The site to be bound on the TrmB N-terminal domain-containing protein from Halobacteriales poses a problem of mixed charge. Arginines and lysines cluster on one helix and the nearby loops, acidic side chains lie farther along that helix, and a tyrosine and a histidine sit in between. An antibody Fv has to fit all of this at once. Every binding outcome here is a prediction from computed structures of the complex, and nothing has been measured.

Target sequence: MNMAENDRERERNEGGEYVQERKPEDALAAMDPGEPYMTSEVANALDWPRRSTYTVLDHLAEDGKIRKKKPEARRVIWIRPE

Starting Fv: VH: EVQLVESGGGLVQPGGSLRLSCAASGFTISDYPIHWVRQAPGKGLEWVGWIEPSEDLIDYADSVKGRFTISADTSKNTAYLQMNSLRAEDTAVYYCARARARLDYWGQGTLVTVSS VL: DIQMTQSPSSLSASVGDRVTITCRASQDVFSALAWYQQKPGKAPKLLIYSADTLESGVPSRFSGSGSGTDFTLTISSLQPEDFATYYCQQTLDYPWTFGQGTKVEIK

The predicted pose of the binder on its target:
Amino acid sequence: MNMAENDRERERNEGGEYVQERKPEDALAAMDPGEPYMTSEVANALDWPRRSTYTVLDHLAEDGKIRKKKPEARRVIWIRPE
Amino acid sequence: EVQLVESGGGLVQPGGSLRLSCAASGFTISDYPIHWVRQAPGKGLEWVGWIEPSEDLIDYADSVKGRFTISADTSKNTAYLQMNSLRAEDTAVYYCARARARLDYWGQGTLVTVSS
Amino acid sequence: DIQMTQSPSSLSASVGDRVTITCRASQDVFSALAWYQQKPGKAPKLLIYSADTLESGVPSRFSGSGSGTDFTLTISSLQPEDFATYYCQQTLDYPWTFGQGTKVEIK
């Protein structure tokens, strides 16, 4: 079984032990400069939960790496600057 | 000026229910996630859950999932924590806080005591 | 869950001392790390976010450093109003988690 050597790392983190490898840089890399994105679009591209994606994008926005905008009361978009 | 004011705490018996309110002023509650954090007497801080009203994002700590419900009423600029099936270990000061990738403004807290 | 461990749990220091508090994450949290100060009977107050960015209105004697798993809060010259409990918090992933706190006491 080709998984024998890998099972230890993943199984050790089961049930809240899951090692989070959601790097903010990966979310930034998934965004083309100048293009608007919804949270769900970035989440789908990375196969991340929408909740976790929102939090990572919010960190990037607070760090000045992307912009957060609300064109409507119930819609948030994220824009990576040129 | 940004302010958050919690209310609704008190003494309740195990198995009982309480609803806490988090009234916001100086900002619109739908523009920021709101988090609930609690602190048992003499203990550290424990995250309870959060809501982002614009995207309808809600999540809870495992210790309260299924018993607590977070909601927001944007017309009242207020978030709520409905606590059901309360246990002694839920005794704590409950804070609400505004988030921008960190908890930048906190309310003063409201005490919930769960005791027979 | 990401566990946060602070060291030391408490310390005694004199006004004017340099104080260092450390925080270790059980996995990489990059720069998603905040520090809070809490005085008895009061809500926590944000001091530092993104590991090293000072919150507006916080005195410059406070500084943060680190990334990944190892982080430090430094108070360069302790003042009487700095005697408090300090908490680190990771804000990368849910549940958001806090360190157990470090109580800074007079000598």

Binder residues are marked HC (heavy chain) or LC (light chain) and numbered sequentially along each chain, without an antibody numbering scheme. Unmarked residues belong to the target. Each candidate is built on and compared with the incumbent, the best design so far, which at first is the starting Fv.

The predicted outcome of HC Glu55Leu/Ala101Gly is a large loss of binding. In CDR-H2, HC Glu55 forms a salt bridge with Arg50, hydrogen-bonds to Thr39 and lies against Tyr54 and Val76. In CDR-H3, HC Ala101 touches His59 and makes a backbone hydrogen bond to Asp58. The candidate has no reliable pose, so its contacts are unknown, but leucine cannot supply the glutamate's charge and glycine gives up a methyl group. Either could matter.

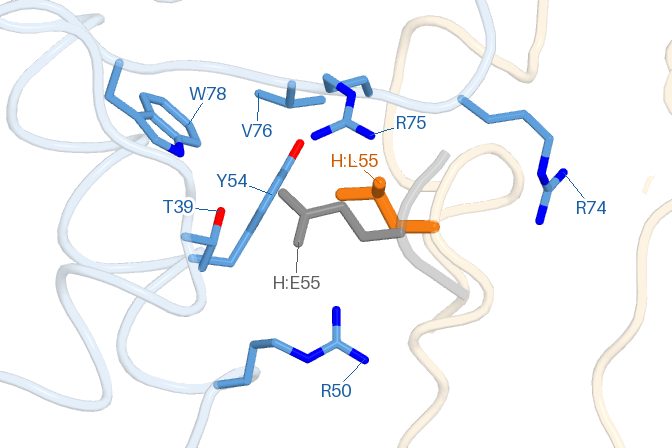
HC Glu55Leu overlaid on the incumbent's pose near Thr39, Arg50 and Tyr54, with the old side chain gray, the new one orange and target residues blue. Dashes in these pictures mark polar contacts in a single prediction; the description keeps to bonds found in a majority of the models.

Candidate LC Asp28Gly/Ser31Asp has a favorable predicted effect on binding. Neither original CDR-L1 residue holds a steady contact. LC Gly28 now grazes Glu21, and LC Asp31 hydrogen-bonds to His59, while LC Thr91 loses its hydrogen bonds to that histidine. A carboxylate is a good partner for histidine, although this one sits near the like charge of Asp63. Removing the other aspartate may also ease repulsion near Glu21, so the credit cannot be divided. Both mutations carry forward in the new incumbent.

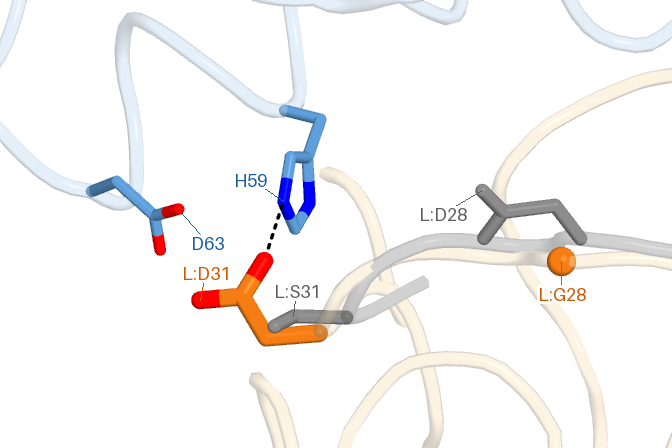
LC Asp28Gly/Ser31Asp with His59 and Asp63.

HC Trp50Ile/Arg100Asn, applied to this incumbent, yields what is predicted to be a looser binder. HC Trp50 in CDR-H2 rests against Arg51 and Tyr54, whereas isoleucine makes no lasting contact. HC Arg100 in CDR-H3 pairs with Glu62, whereas the shorter, neutral asparagine only skims Asp58, Glu62 and Lys68. New hydrogen bonds from HC Asp31 to Lys70 and HC Glu52 to Tyr54 apparently do not compensate.

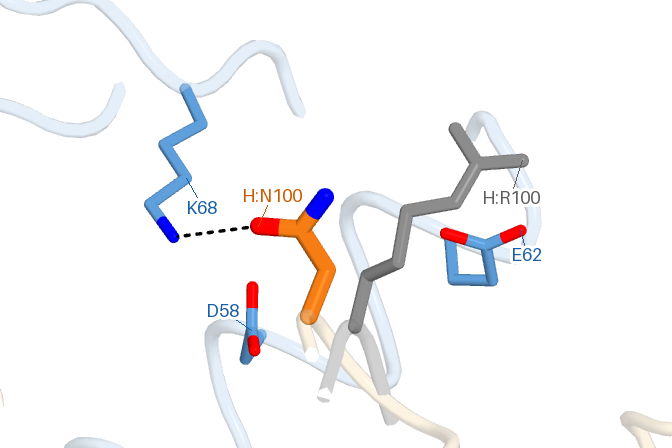
HC Arg100Asn with Asp58, Glu62 and Lys68.

Our model estimates that HC Arg102Met/LC Asp93Arg sharply diminishes binding. HC Arg102 in CDR-H3 forms a salt bridge with Glu62, while LC Asp93 in CDR-L3 forms one with Arg22 and hydrogen-bonds to Ser52. No dependable complex emerges. Methionine cannot pair with an acid, and the new arginine would face another positive charge, so both mutations plausibly hurt.

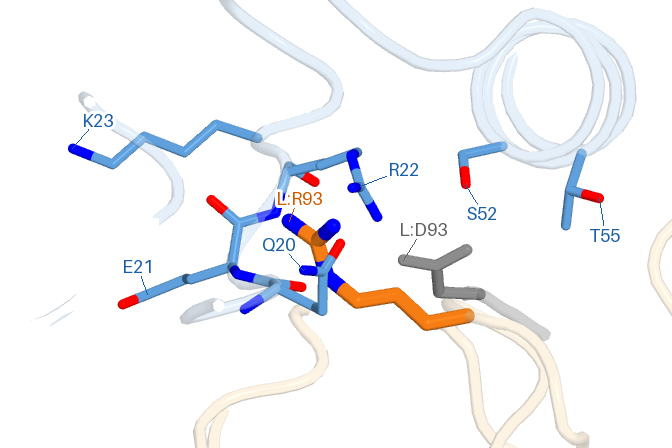
LC Asp93Arg overlaid on the incumbent's pose near Arg22 and Ser52.

The computed outcome of HC Glu55Asp/LC Asp93Leu is a steep drop in binding, with the pose left uncertain. Aspartate keeps the charge of HC Glu55 but is a methylene shorter, and may not span Thr39 and Arg50. LC Leu93 resembles the original aspartate in shape but offers Arg22 and Ser52 nothing polar. With that mutation alongside, we cannot tell whether the shorter acid alone would be tolerated.

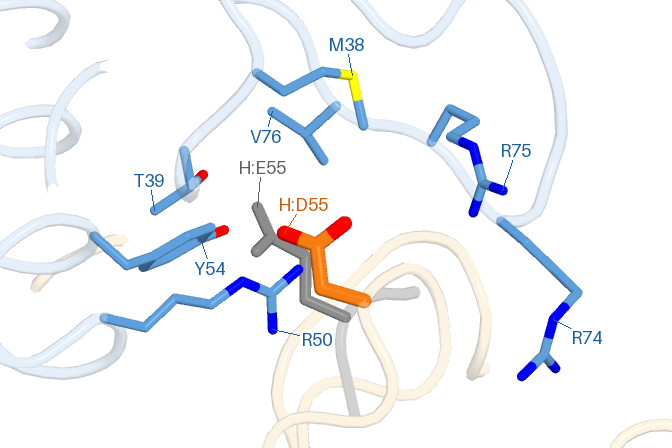
HC Glu55Asp with Thr39, Arg50 and Tyr54.

For HC Ser54Thr/LC Phe30Trp, the predicted effect on binding is neutral. HC Ser54 in CDR-H2 leans on Arg74 in the incumbent. Threonine extends that contact to Lys70, Arg75 and Val76, and both it and HC Ser30 hydrogen-bond to Lys70. In CDR-L1, tryptophan keeps the phenylalanine's contact with Lys23 and Pro24 and also reaches Glu25. The contacts do not explain why the richer interface brings no gain, and the incumbent stays.

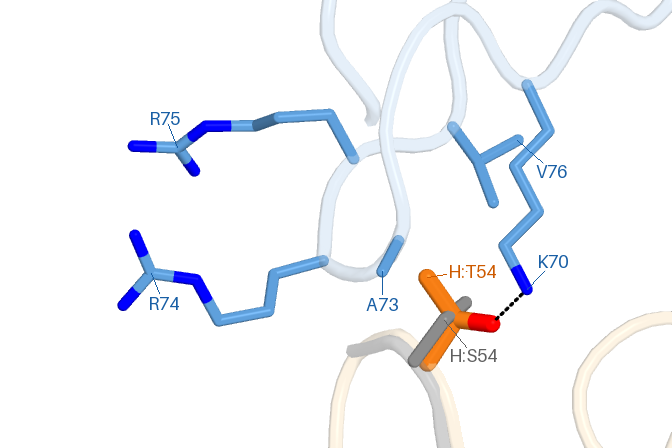
HC Ser54Thr with Lys70, Arg74, Arg75 and Val76.

HC Trp50Leu/LC Phe30Ser yields a binder modelled as roughly equivalent to the incumbent, so it is not kept. HC Leu50 loses the tryptophan's hold on Arg51 and Tyr54, and LC Ser30 retains only Pro24. Other contacts shift: HC Leu57 leaves Arg50 and LC Trp96 leaves Thr55, while HC Glu52 hydrogen-bonds to Tyr54, the LC Thr91 backbone bonds to Thr55, and LC Leu92 meets Val56. Neither aromatic ring looks essential. That makes HC Arg100Asn the likelier cause of the earlier decline with HC Trp50Ile, though isoleucine and leucine need not behave alike.

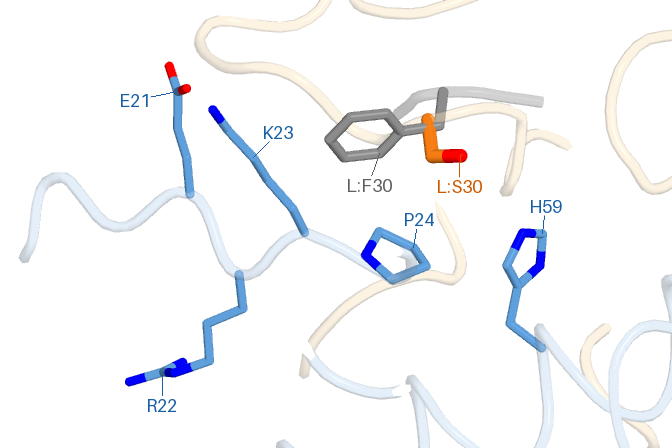
LC Phe30Ser with Lys23 and Pro24.

Our model estimates that HC Leu57Met/Ala101Gly weakens binding. In CDR-H2, methionine covers the same Arg50, Arg51 and Tyr54 as leucine. HC Gly101 keeps the backbone hydrogen bond to Asp58 but loses the alanine's contact with His59 and Glu62. The missing methyl group is the visible difference, and glycine may also loosen the loop, though a cost from the more flexible methionine cannot be excluded.

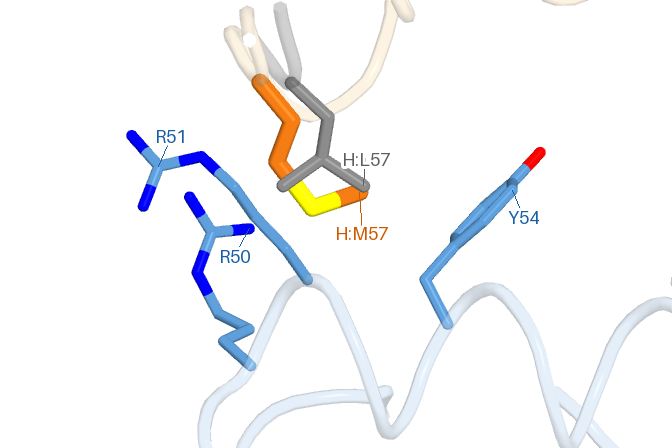
HC Leu57Met with Arg50, Arg51 and Tyr54.

The expected outcome of LC Asp31Lys/Thr91Leu is a major loss of binding, and the model cannot place this Fv with confidence. Lysine might seem a good match for Asp63, but it removes the carboxylate that hydrogen-bonds to His59. LC Thr91 in CDR-L3 only brushes Thr55, yet a lightly contacting residue can still shape a loop or lack room to grow. The two mutations cannot be separated here.

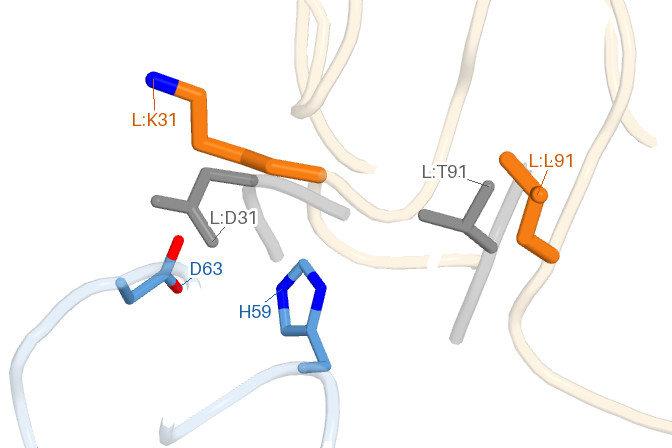
LC Asp31Lys/Thr91Leu with His59 and Asp63.

With HC Ser30Gln/Leu57Glu, the predicted effect is strongly unfavorable, and no trustworthy pose is found. HC Ser30 in CDR-H1 has only glancing contact with Lys70 and Ala73. HC Leu57 lies against Arg50, Arg51 and Tyr54. Glutamate might look attractive beside arginines, but their stems and the tyrosine ring offer a largely nonpolar surface, and the binder's HC Glu55 and HC Asp59 already pair with their charges. The added acid is my main suspect, although it is not tested alone.

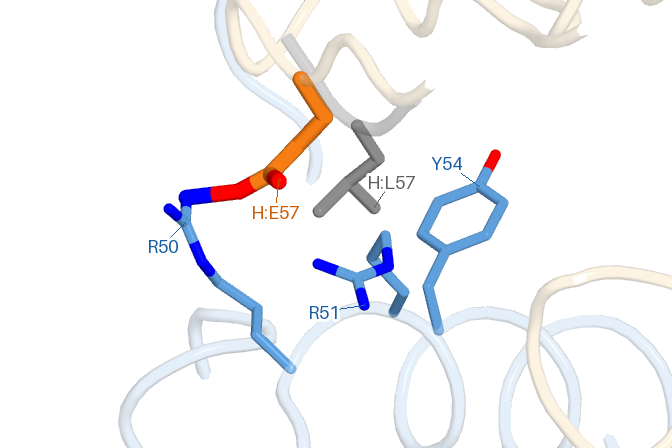
HC Leu57Glu with Arg50, Arg51 and Tyr54.

HC Asp59Gly/LC Asp93Ser yields a far looser binder in the prediction, with no settled binding mode. HC Asp59 in CDR-H2 forms a salt bridge with Arg51, and LC Asp93 does the same with Arg22. Serine could still hydrogen-bond to Ser52, but neither replacement can balance an arginine. This fits a need for acids at these positions, without showing which matters more.

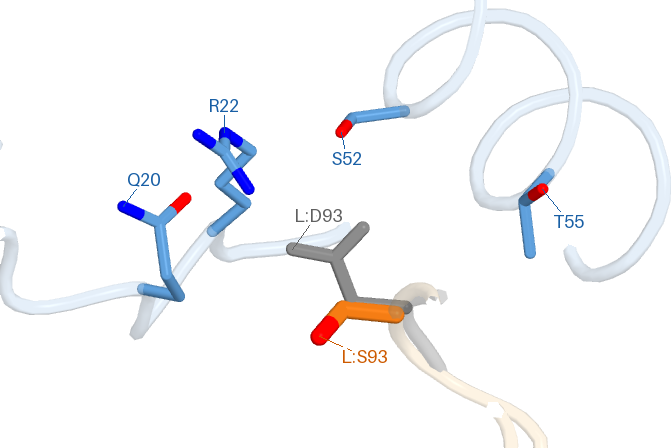
LC Asp93Ser overlaid on the incumbent's pose near Arg22 and Ser52.

Our model estimates that LC Ser50Ile/Thr91Leu greatly reduces binding, and it leaves the pose unresolved. LC Ser50 in CDR-L2 hydrogen-bonds to Asp63, which the isoleucine side chain cannot do. Leucine again replaces the small LC Thr91 near Thr55. Both mutations trade a hydroxyl for hydrocarbon bulk beside a polar stretch of helix, which probably suits it poorly.

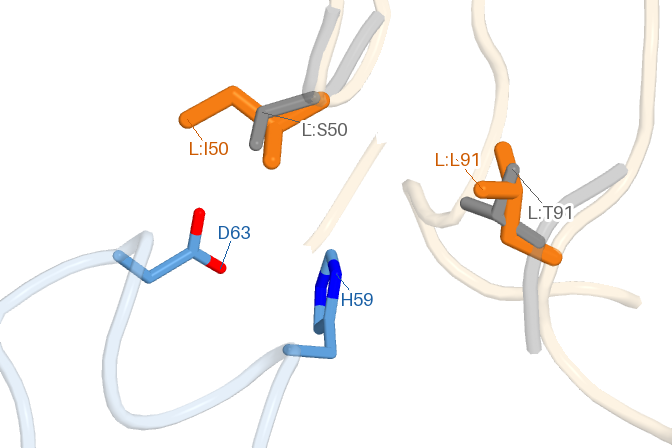
LC Ser50Ile/Thr91Leu overlaid on the incumbent's pose near His59 and Asp63.

The modelled outcome of HC Ser54Tyr/LC Leu92Val is a severe loss of binding, with no credible complex to inspect. HC Ser54 sits against Arg74, where threonine was accommodated, but a tyrosine ring may be too large. LC Leu92 in CDR-L3 contacts Pro24, and the shorter, beta-branched valine could fall short of it or strain the loop.

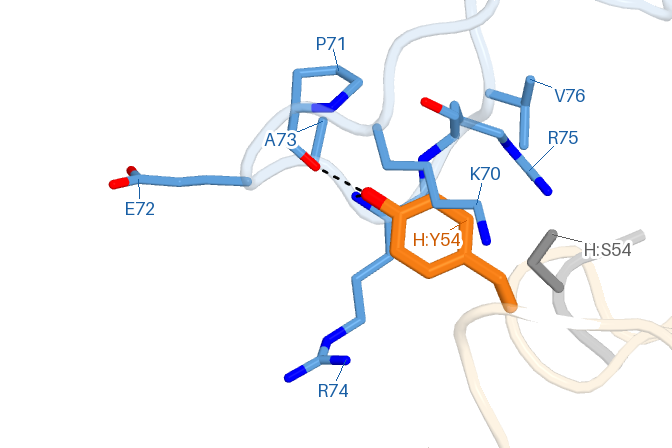
HC Ser54Tyr with Lys70, Ala73 and Arg74.

Candidate HC Ala101Leu/LC Tyr94Phe has a markedly unfavorable predicted effect and cannot be positioned reliably. HC Ala101 sits close enough to the helix to bond to Asp58 through its backbone, so leucine could crowd His59 and Glu62. LC Tyr94 in CDR-L3 rests against Arg51, and phenylalanine keeps its ring while dropping the hydroxyl. Crowding in CDR-H3 seems the more likely explanation.

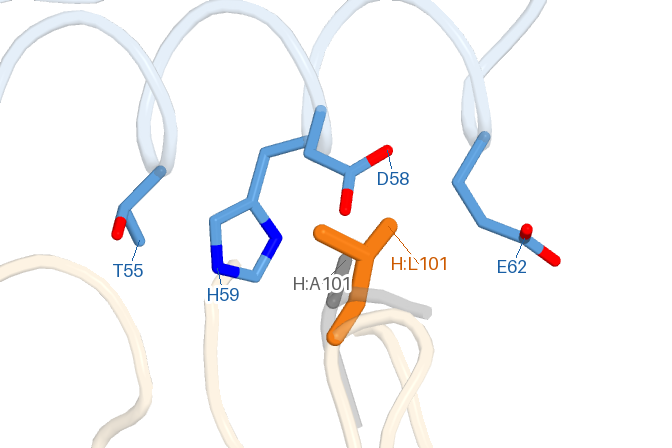
HC Ala101Leu with Asp58, His59 and Glu62.

LC Asp31Ser/Thr91Tyr, applied to the incumbent, yields a binder expected to be weaker. The restored LC Ser31 hydrogen-bonds to both His59 and Asp63, without the aspartate's like-charge pairing. LC Tyr91 lies against His59, where threonine had only skimmed Thr55. These contacts look good and do not account for the decline. It is consistent with a preference for LC Asp31, for a small residue at LC position 91, or both.

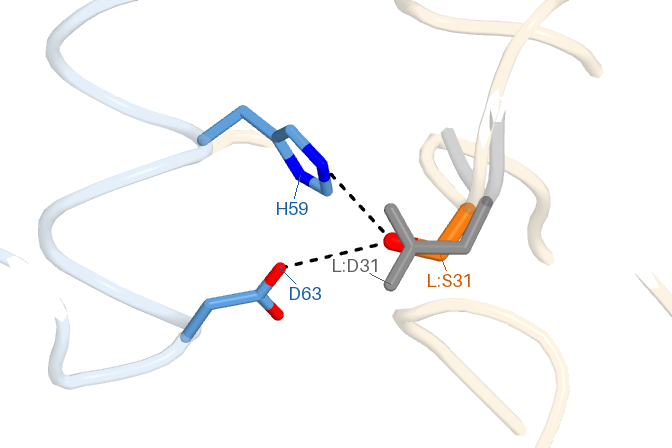
LC Asp31Ser with His59 and Asp63.

Our model estimates that HC Glu55Asn/LC Leu92Phe lowers binding drastically, with no well-defined pose. Asparagine can hydrogen-bond, but it lacks both the reach and the charge with which HC Glu55 engages Thr39 and Arg50. Phenylalanine at LC position 92 may be too bulky beside Pro24. Together with the leucine and aspartate candidates, this points toward glutamate at HC position 55, though each carried another mutation.

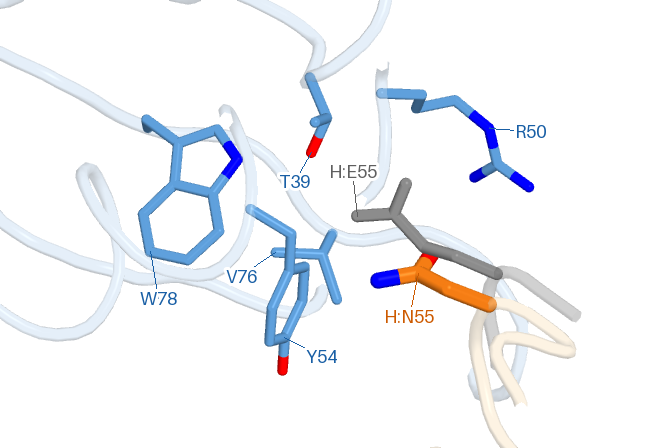
HC Glu55Asn with Thr39, Arg50 and Tyr54.

The predicted outcome of HC Pro53Thr/LC Tyr94Gly is a gain in binding. HC Pro53 in CDR-H2 has a backbone hydrogen bond to Arg74, LC Tyr94 touches Arg51, and neither replacement keeps a steady contact. Meanwhile, LC Phe30 extends to Glu25 and LC Asp93 settles against Ser52. Direct contacts do not explain the gain, but added loop freedom may let the neighbors seat better. The tyrosine appears dispensable, which further implicates HC Ala101Leu in the earlier candidate. Both mutations are kept.

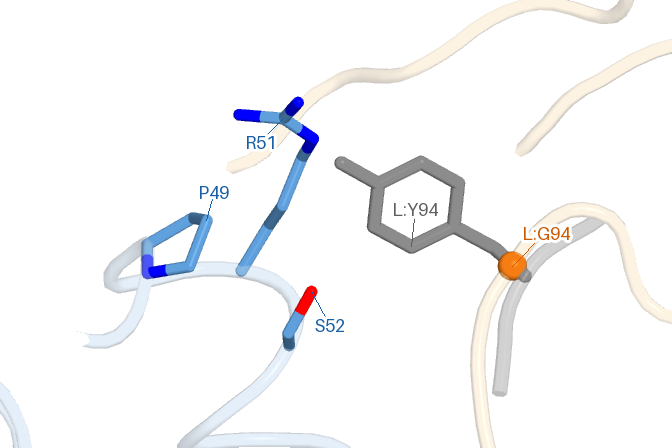
LC Tyr94Gly with Pro49, Arg51 and Ser52.

That incumbent is the best design overall, carrying HC Pro53Thr and LC Asp28Gly/Ser31Asp/Tyr94Gly. It is predicted to bind far better than the starting Fv, with moderate confidence in the modelled interface.

Final Fv: VH: EVQLVESGGGLVQPGGSLRLSCAASGFTISDYPIHWVRQAPGKGLEWVGWIETSEDLIDYADSVKGRFTISADTSKNTAYLQMNSLRAEDTAVYYCARARARLDYWGQGTLVTVSS VL: DIQMTQSPSSLSASVGDRVTITCRASQGVFDALAWYQQKPGKAPKLLIYSADTLESGVPSRFSGSGSGTDFTLTISSLQPEDFATYYCQQTLDGPWTFGQGTKVEIK

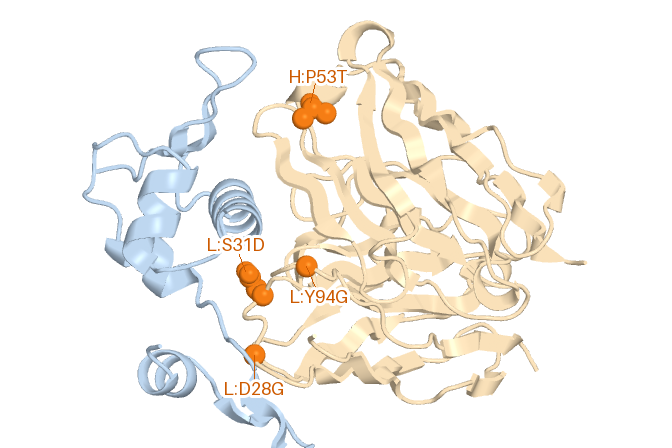
The whole final complex, with the target pale blue, the binder pale orange and side chains that differ from the start shown as orange spheres.

For this target, the predictions favor acids facing its basic residues, most consistently HC Glu55 at Arg50 and Thr39, and LC Asp93 at Arg22 and Ser52. HC Asp59 at Arg51 supports the pattern, as do the untested HC Asp31 at Lys70 and HC Asp56 at Arg74. Farther along the helix, they favor HC Arg100 and HC Arg102 toward Glu62, LC Asp31 at His59 and the hydroxyl of LC Ser50 at Asp63. Nonpolar contacts appear to need the right size: leucine at HC 57 over Tyr54 and the arginine stems, alanine at HC 101, and leucine at LC 92 against Pro24.

The aromatic rings at HC 50, LC 30 and LC 94 look negotiable, and glycines at LC 28 and LC 94 and threonine at HC 53 belong to the favored design. The predictions argue against neutralizing or reversing the paired charges, adding an acid at HC 57, or putting bulky side chains at HC 54, HC 101 and LC 91. Because the mutations all came in pairs, each of these single-position preferences remains an inference.